The site on this target, the catalytic portion of a lytic transglycosylase from Asticcacaulis, poses a problem of mixed chemistry. Its helices and loops set methionines, alanines and aromatic rings beside acidic and basic side chains, so a binder has to cover nonpolar surface without leaving buried polar groups unpaired.

The target sequence: MIRWKSLVSALGVLLSTGESHAQAPPALARWVEPVREASQRFGVPEDWIYRVMQAESGGQTHLKGQPIRSKVGAMGLMQLMPGTWSDMRRAHNLGADPDDPRDNILAGTAYLRAMFDRFGYPGLFAAYNAGPARYAASLKGETLPAETRAYFKKLVPESQPPVPEVPSLTPSGSGLFAIKRTAEAEGRPKP

The starting binder, a 122-residue nanobody: EVQLVESGGGVVQPGGSLRLSCAASGFTLIDYFNYWYRQAAGIERELIASIFSARLTSYVDSVKGRFTISRDNSENTMYLQMNSLRAEDTGLYYCASRVPGSSSEEDSPFYWGQGTLVTVSS

Predicted structure:
Amino acid sequence: MIRWKSLVSALGVLLSTGESHAQAPPALARWVEPVREASQRFGVPEDWIYRVMQAESGGQTHLKGQPIRSKVGAMGLMQLMPGTWSDMRRAHNLGADPDDPRDNILAGTAYLRAMFDRFGYPGLFAAYNAGPARYAASLKGETLPAETRAYFKKLVPESQPPVPEVPSLTPSGSGLFAIKRTAEAEGRPKP
Amino acid sequence: EVQLVESGGGVVQPGGSLRLSCAASGFTLIDYFNYWYRQAAGIERELIASIFSARLTSYVDSVKGRFTISRDNSENTMYLQMNSLRAEDTGLYYCASRVPGSSSEEDSPFYWGQGTLVTVSS
Repeated sequence: MIRWKSLVSALGVLLSTGESHAQAPPALARWVEPVREASQRFGVPEDWIYRVMQAESGGQTHLKGQPIRSKVGAMGLMQLMPGTWSDMRRAHNLGADPDDPRDNILAGTAYLRAMFDRFGYPGLFAAYNAGPARYAASLKGETLPAETRAYFKKLVPESQPPVPEVPSLTPSGSGLFAIKRTAEAEGRPKP
Repeated sequence: EVQLVESGGGVVQPGGSLRLSCAASGFTLIDYFNYWYRQAAGIERELIASIFSARLTSYVDSVKGRFTISRDNSENTMYLQMNSLRAEDTGLYYCASRVPGSSSEEDSPFYWGQGTLVTVSS
């Protein structure tokens, strides 16, 4: 469920407003309002929504005068397959038109949040593109499709490839996440 | 050899409760969208509930507030708790599962169970 952003209170000195907003890439500038709405509703950083939208549709609703579709039938700005669209729109009480920009962005962001809850950052992006079953299999040693690996590299900025499975021993020292990273309900640490 | 097996159907009076189970084998329910459908005599199956996670569930209006879908990942089994049953809930109940499609791959077909009969009789 979406969390409402923190609210400033007269009791506390000042709650950090926390409403820093990601700058929209120029091609996505017309979608700022629905992206903001989706971010607030589903607790997903605006920047993550923009990364997905840029990679999936480039912010375009139409190609050659027709509603945007992938070769396999993915639909709209966030490129949702019909079954995923149907599940998200029902769960979140959205309209019936997968090509409505607002509802497509909301549905795609709901799905992205589900991938985050299951897999965390940055795995949510690979799971969004490849689907959760294929991404889960890759965590057990199966190979992700080359398309998904290319997609992931586009969405996740990296200055250095991680060392193979060996965690860095150097603490990063960064203070705070904008979003909780480890929210999955199972598959996580056991007692 | 993917399989879904329903159980828990039976005869119950109006206002009663039943809990249906759907045990999966050959795949892991947590990575799939999972559904309950029902079919009354002479009509086509209708979706009644869906689940991907505890926080991503949906219900049709006619069962909302009375039915609860859930999943036990350690048993690879999903459930439908049905309360306040009515005569109109009589029918064959099926579980189903599908991998959500990706932007680069077609949706998978549904896997279906065999159905379990629920009869609500006064």

Numbering runs sequentially along each chain and follows no antibody scheme. Nothing here is measured; the structures and the effects on binding are all computed predictions.

## Round 1: The middle of CDR3

The binder is altered by G101P, S103R and E106K. Beforehand, Gly101 grazes the target's Met81, Thr84 and Tyr111, Ser103 hydrogen-bonds to its Glu56 and Asn129, and Glu106 rests against its Val72. The predicted grip tightens, and this variant becomes the working design.

Arg103 forms a salt bridge with target Glu56 and hydrogen-bonds to the target backbone at Gln79, Tyr128 and Asn129. Pro101 settles against target Met81, which Lys106 only brushes. Charge pairing and a stiffer loop are both plausible gains, but this round cannot separate them.

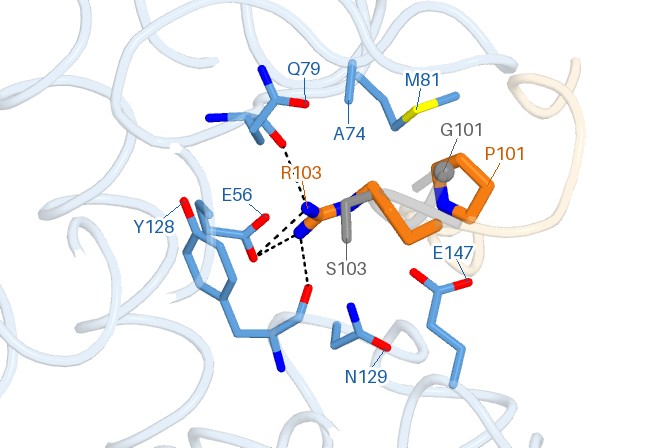
S103R and G101P near target Glu56, Gln79, Met81 and Asn129, with old side chains gray, new ones orange and target residues blue. Here and below, any dashes link polar atoms that lie close in one sampled model; the text goes by what most predictions agree on, which may be fewer bonds.

## Round 2: Phenylalanine at 101

What is modeled here is P101F, replacing the proline that lies against target Met81, and it appears to impair binding severely.

Phe101 still meets that methionine, but the pose shifts and the binder's Phe33 loses target Ala114 and Met115. Proline restricts backbone rotation, so its value probably lies in shaping the loop.

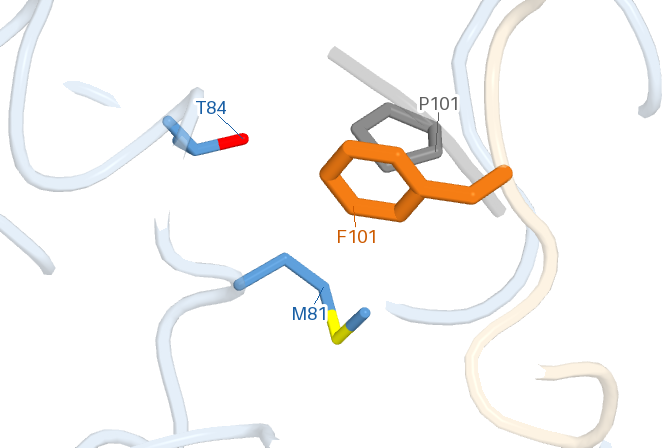
P101F beside target Met81 and Thr84.

## Round 3: CDR2 and position 101

This round combines S53R, R55M and P101A. Ser53 hydrogen-bonds to target Asp117, Arg55 sits near the like charge of target Arg113, and Pro101 touches target Met81. The predicted interaction suffers badly.

Arg53 contacts target Ala114 instead of pairing with the aspartate, Met55 finds target Pro171, and Ala101 keeps the methionine contact. Losing the hydrogen bond and the proline may outweigh any relief from charge repulsion.

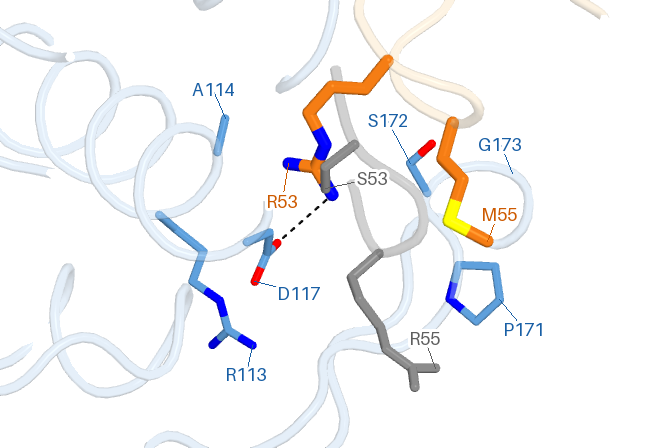
S53R and R55M with target Arg113, Ala114, Asp117 and Pro171.

## Round 4: Nonpolar side chains in CDR3

P101W, E105M and D107L replace, respectively, the proline on target Met81, a salt bridge to target Arg134 and a hydrogen bond to the backbone of target Gly83. The upshot is that this variant is predicted to bind worse.

Trp101 stays on the methionine, Met105 skims target Val72, and Leu107 has no stable partner. Two polar interactions go with little in return, which likely adds to the cost of removing the proline.

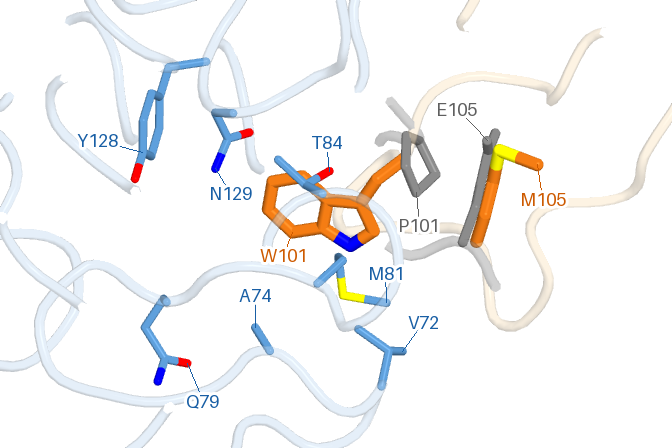
P101W and E105M with target Val72, Gln79, Met81 and Thr84.

## Round 5: Isoleucine at 101

P101I puts a branched aliphatic side chain where proline meets target Met81. The model suggests that it greatly hinders recognition of the target.

As with phenylalanine, the local contact survives while the binder's Phe33 slips off target Ala114 and Met115. The repetition strengthens the inference that loop geometry matters more here than hydrophobicity.

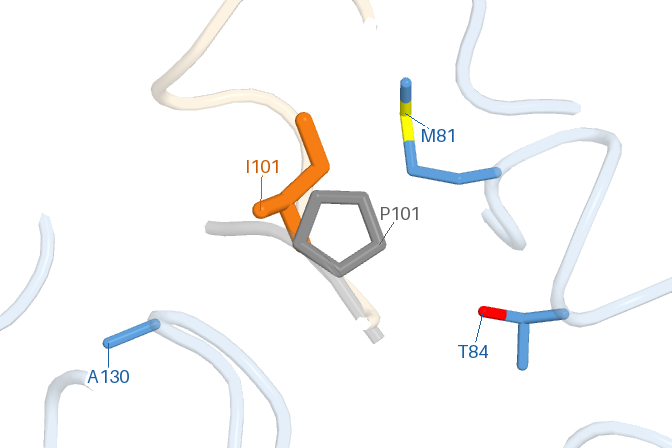
P101I among target Met81, Thr84 and Ala130.

## Round 6: A methyl group at 58

S58T enlarges a serine that lies against target Ala91. Bearing this substitution, the binder is expected to bind less strongly.

Thr58 keeps that contact, but the binder shifts, and its Phe33 trades target Tyr111, Ala114 and Met115 for Thr84 and Asp87. Perhaps the added methyl cannot fit without reseating the neighboring loops.

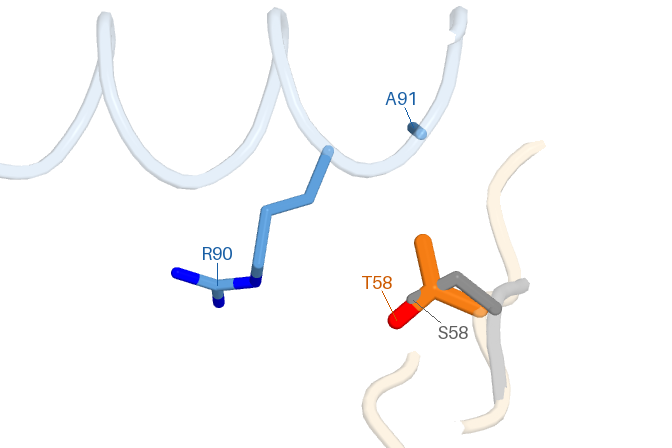
S58T beside target Arg90 and Ala91, with the old binder superposed on the new pose.

## Round 7: One substitution in each CDR

The binder is altered by F33L, S53R and P101V. Phe33 nestles among the target's Met88, Tyr111, Ala114 and Met115, Ser53 bonds to its Asp117, and Pro101 touches its Met81. The computed grip loosens drastically.

The model cannot place this variant reliably, so there are no new contacts to interpret. A smaller side chain may fill the nonpolar patch poorly, but any of the substitutions could be responsible.

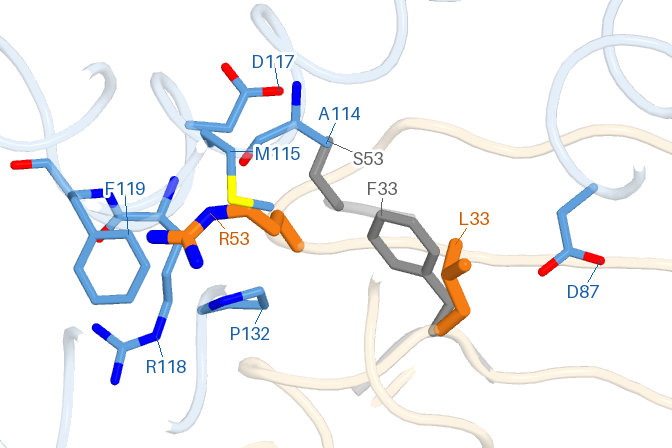
F33L and S53R near target Ala114, Met115 and Asp117, with the variant superposed on the earlier design's pose.

## Round 8: Tyrosine at 98

R98Y removes an arginine that touches target Gly83 and forms a salt bridge with target Asp87. The modeled interaction benefits, and Tyr98 joins the round 1 substitutions in the working design.

The tyrosine lies against the target's Gly83, Thr84 and Arg188, and hydrogen-bonds to both the backbone and side chain of that threonine. A rigid ring offering packing and polar contacts together apparently compensates for the salt bridge.

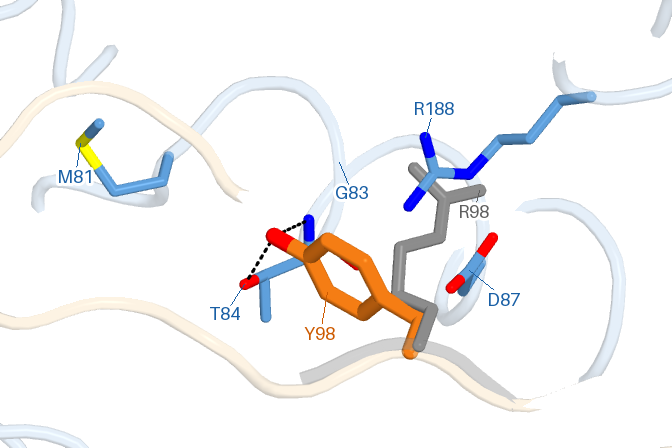
R98Y with target Gly83, Thr84, Asp87 and Arg188, with the old binder superposed on the new pose.

## Round 9: Proline at 102

S102P changes a serine that touches target Ala130 and shares a main-chain hydrogen bond with it. This variant comes out as a poorer binder in the prediction.

Pro102 contacts target Ala130 and Arg134, but the hydrogen bond is gone. Proline has no amide hydrogen and few available conformations, either of which could disrupt backbone pairing.

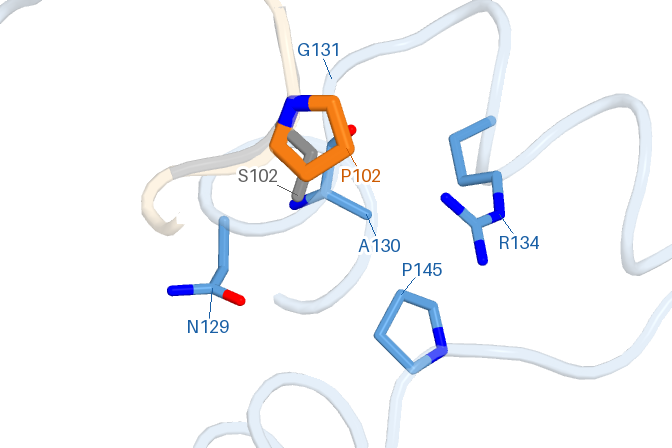
S102P near target Asn129, Ala130 and Arg134.

## Round 10: Phenylalanine at 107

The binder's Asp107 rests on target Met81 and hydrogen-bonds to the backbone of target Gly83. The substitution modeled is D107F, and it appears to weaken binding sharply.

Phe107 makes no lasting contact, and the binder's Phe33 again leaves target Ala114 and Met115. The aspartate probably pins this end of CDR3 through a bond that a phenyl ring cannot make.

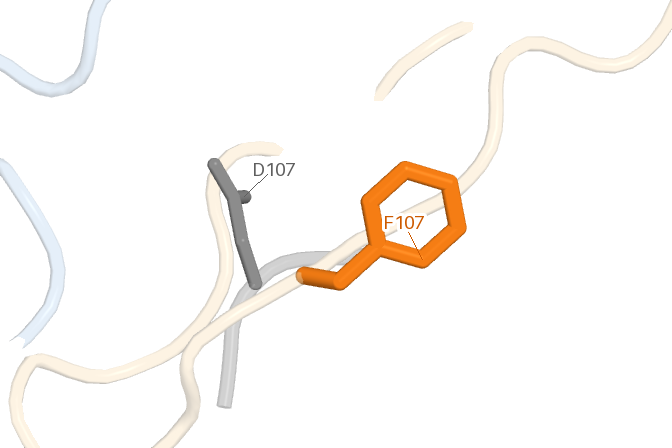
D107F, with the old binder superposed on the new pose and no target residue near enough to draw.

## Round 11: Leucine at 99

V99L lengthens a side chain that leans on target Pro132. The predicted interaction is essentially unaffected, and the working design keeps valine.

Leu99 only grazes target Ala133, while the backbone of binder Ile30 gains a hydrogen bond to target Arg118. The pose holds, so small losses and gains may cancel.

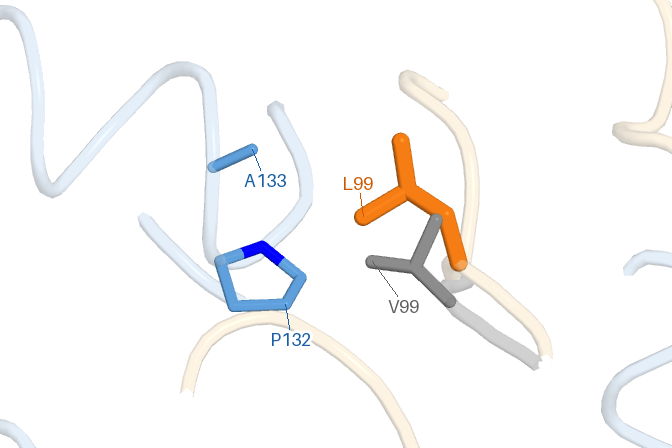
V99L beside target Pro132 and Ala133.

## Round 12: Tryptophan at 100

P100W replaces a proline seated against target Tyr111 and Pro132. The model suggests that recognition is severely hindered.

No trustworthy pose emerges. The indole may be too large for the space, or the loop may need this proline's rigidity.

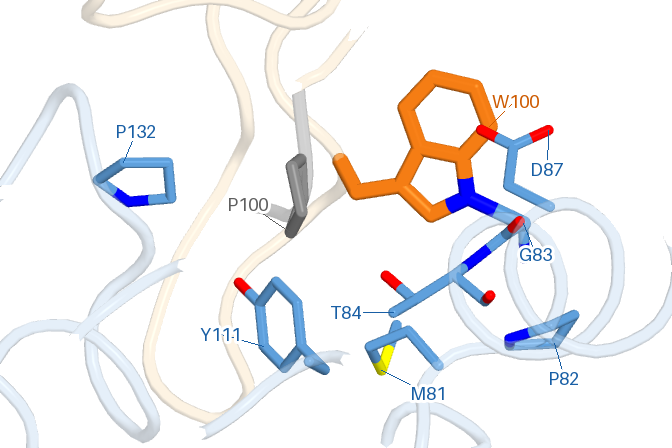
P100W among target Met81, Thr84, Tyr111 and Pro132.

## Round 13: Positions 98, 99 and 102

Y98R, V99L and S102P change the residues that engage target Thr84, Pro132 and Ala130, respectively. Bearing all three, the binder is predicted to bind with about the same strength, and the working design stands.

Arg98 regains its salt bridge with target Asp87, Leu99 brushes target Ala133, and Pro102 touches target Ala130 without the hydrogen bond. Rounds 8 and 9 would suggest a loss, and the contacts do not explain its absence. Single effects evidently need not add up.

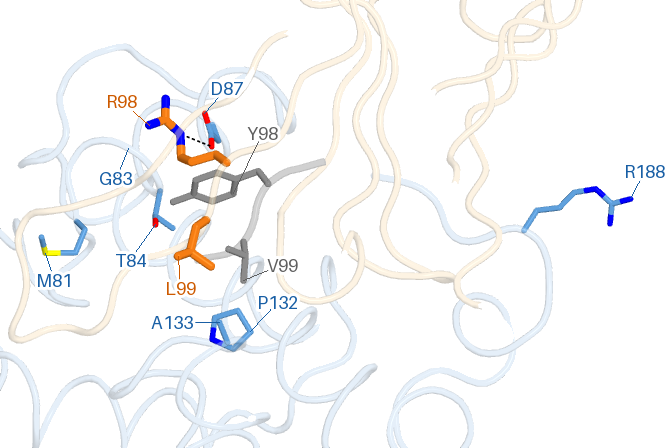
Y98R and V99L with target Thr84, Asp87, Pro132 and Ala133.

## Round 14: Arginine at 110

The binder is altered by F110R, at a phenylalanine that lies against target Arg188. Its predicted hold is tightened, and the working design takes on Arg110.

The arginine forms a salt bridge with target Asp87, while contacts with target Ile179 and Pro189 fall away. The likely gain is that the aspartate recovers the positive partner it lost in round 8, with the binder's Tyr98 still in place.

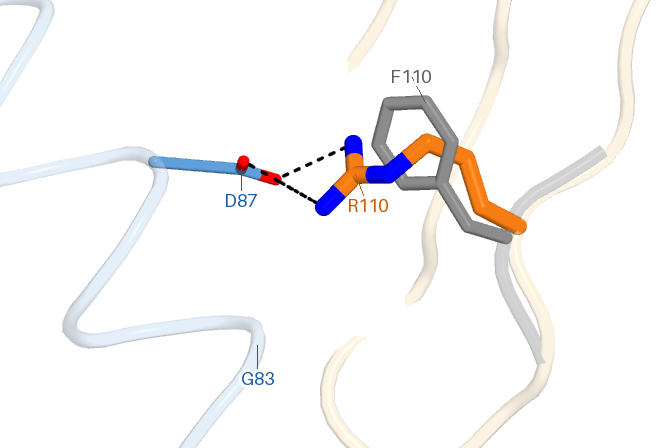
F110R near target Gly83 and Asp87, with the old binder superposed on the new pose.

## Round 15: Positions 52, 98 and 107

Here F52R, Y98L and D107Y come together. Phe52 covers the target's Asp87, Met88 and Ala91, Tyr98 bonds to its Thr84, and Asp107 to its Gly83 backbone. The computed interaction suffers heavily.

The variant has no dependable placement. Putting a charge on a largely nonpolar patch and removing hydrogen bonds could both contribute, though their shares are unknown.

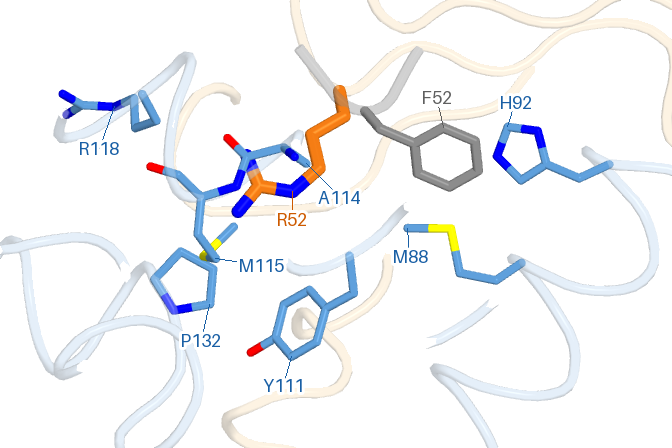
F52R near target Met88, His92, Tyr111 and Met115, with the variant superposed on the earlier design's pose.

## What this target wants

The best design overall is that of round 14, which carries R98Y, G101P, S103R, E106K and F110R and is predicted to bind far better than the start.

Its sequence: EVQLVESGGGVVQPGGSLRLSCAASGFTLIDYFNYWYRQAAGIERELIASIFSARLTSYVDSVKGRFTISRDNSENTMYLQMNSLRAEDTGLYYCASYVPPSRSEKDSPRYWGQGTLVTVSS

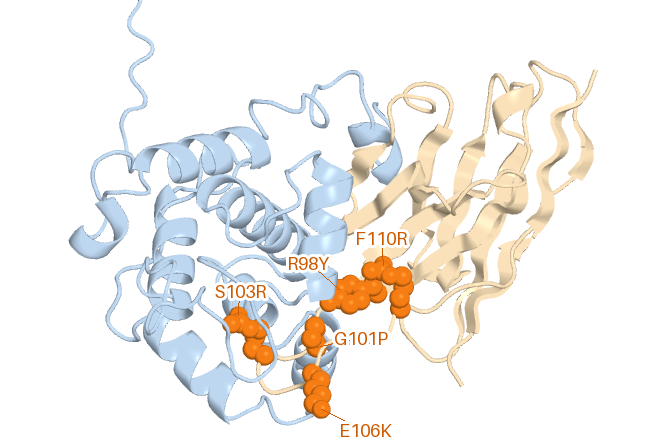
The final complex, with the target pale blue, the binder pale orange and side chains that differ from the start as orange spheres.

The predictions favor a CDR3 that answers the target's acids with arginines: Arg103 for Glu56 and Arg110 for Asp87, although only the latter is tested alone. They also favor specific hydrogen bonds, from Tyr98 to target Thr84, from Asp107 to the backbone of target Gly83, and between the main chains of Ser102 and target Ala130. Prolines at binder positions 100 and 101 seem to hold the loop in shape, while position 99 accepts valine or leucine.

Outside CDR3, the favored designs keep the aromatic Phe33 and Phe52 on the nonpolar surface around target Met88, with the small Ser53 at target Asp117 and Ser58 at target Ala91. The predictions argue against replacing either proline, enlarging those serines, or trading the polar anchor at 107 for hydrophobic bulk. Many weaker models keep the local contact yet pull binder Phe33 away from target Ala114 and Met115, so the preferred substitutions are those that leave this ring seated.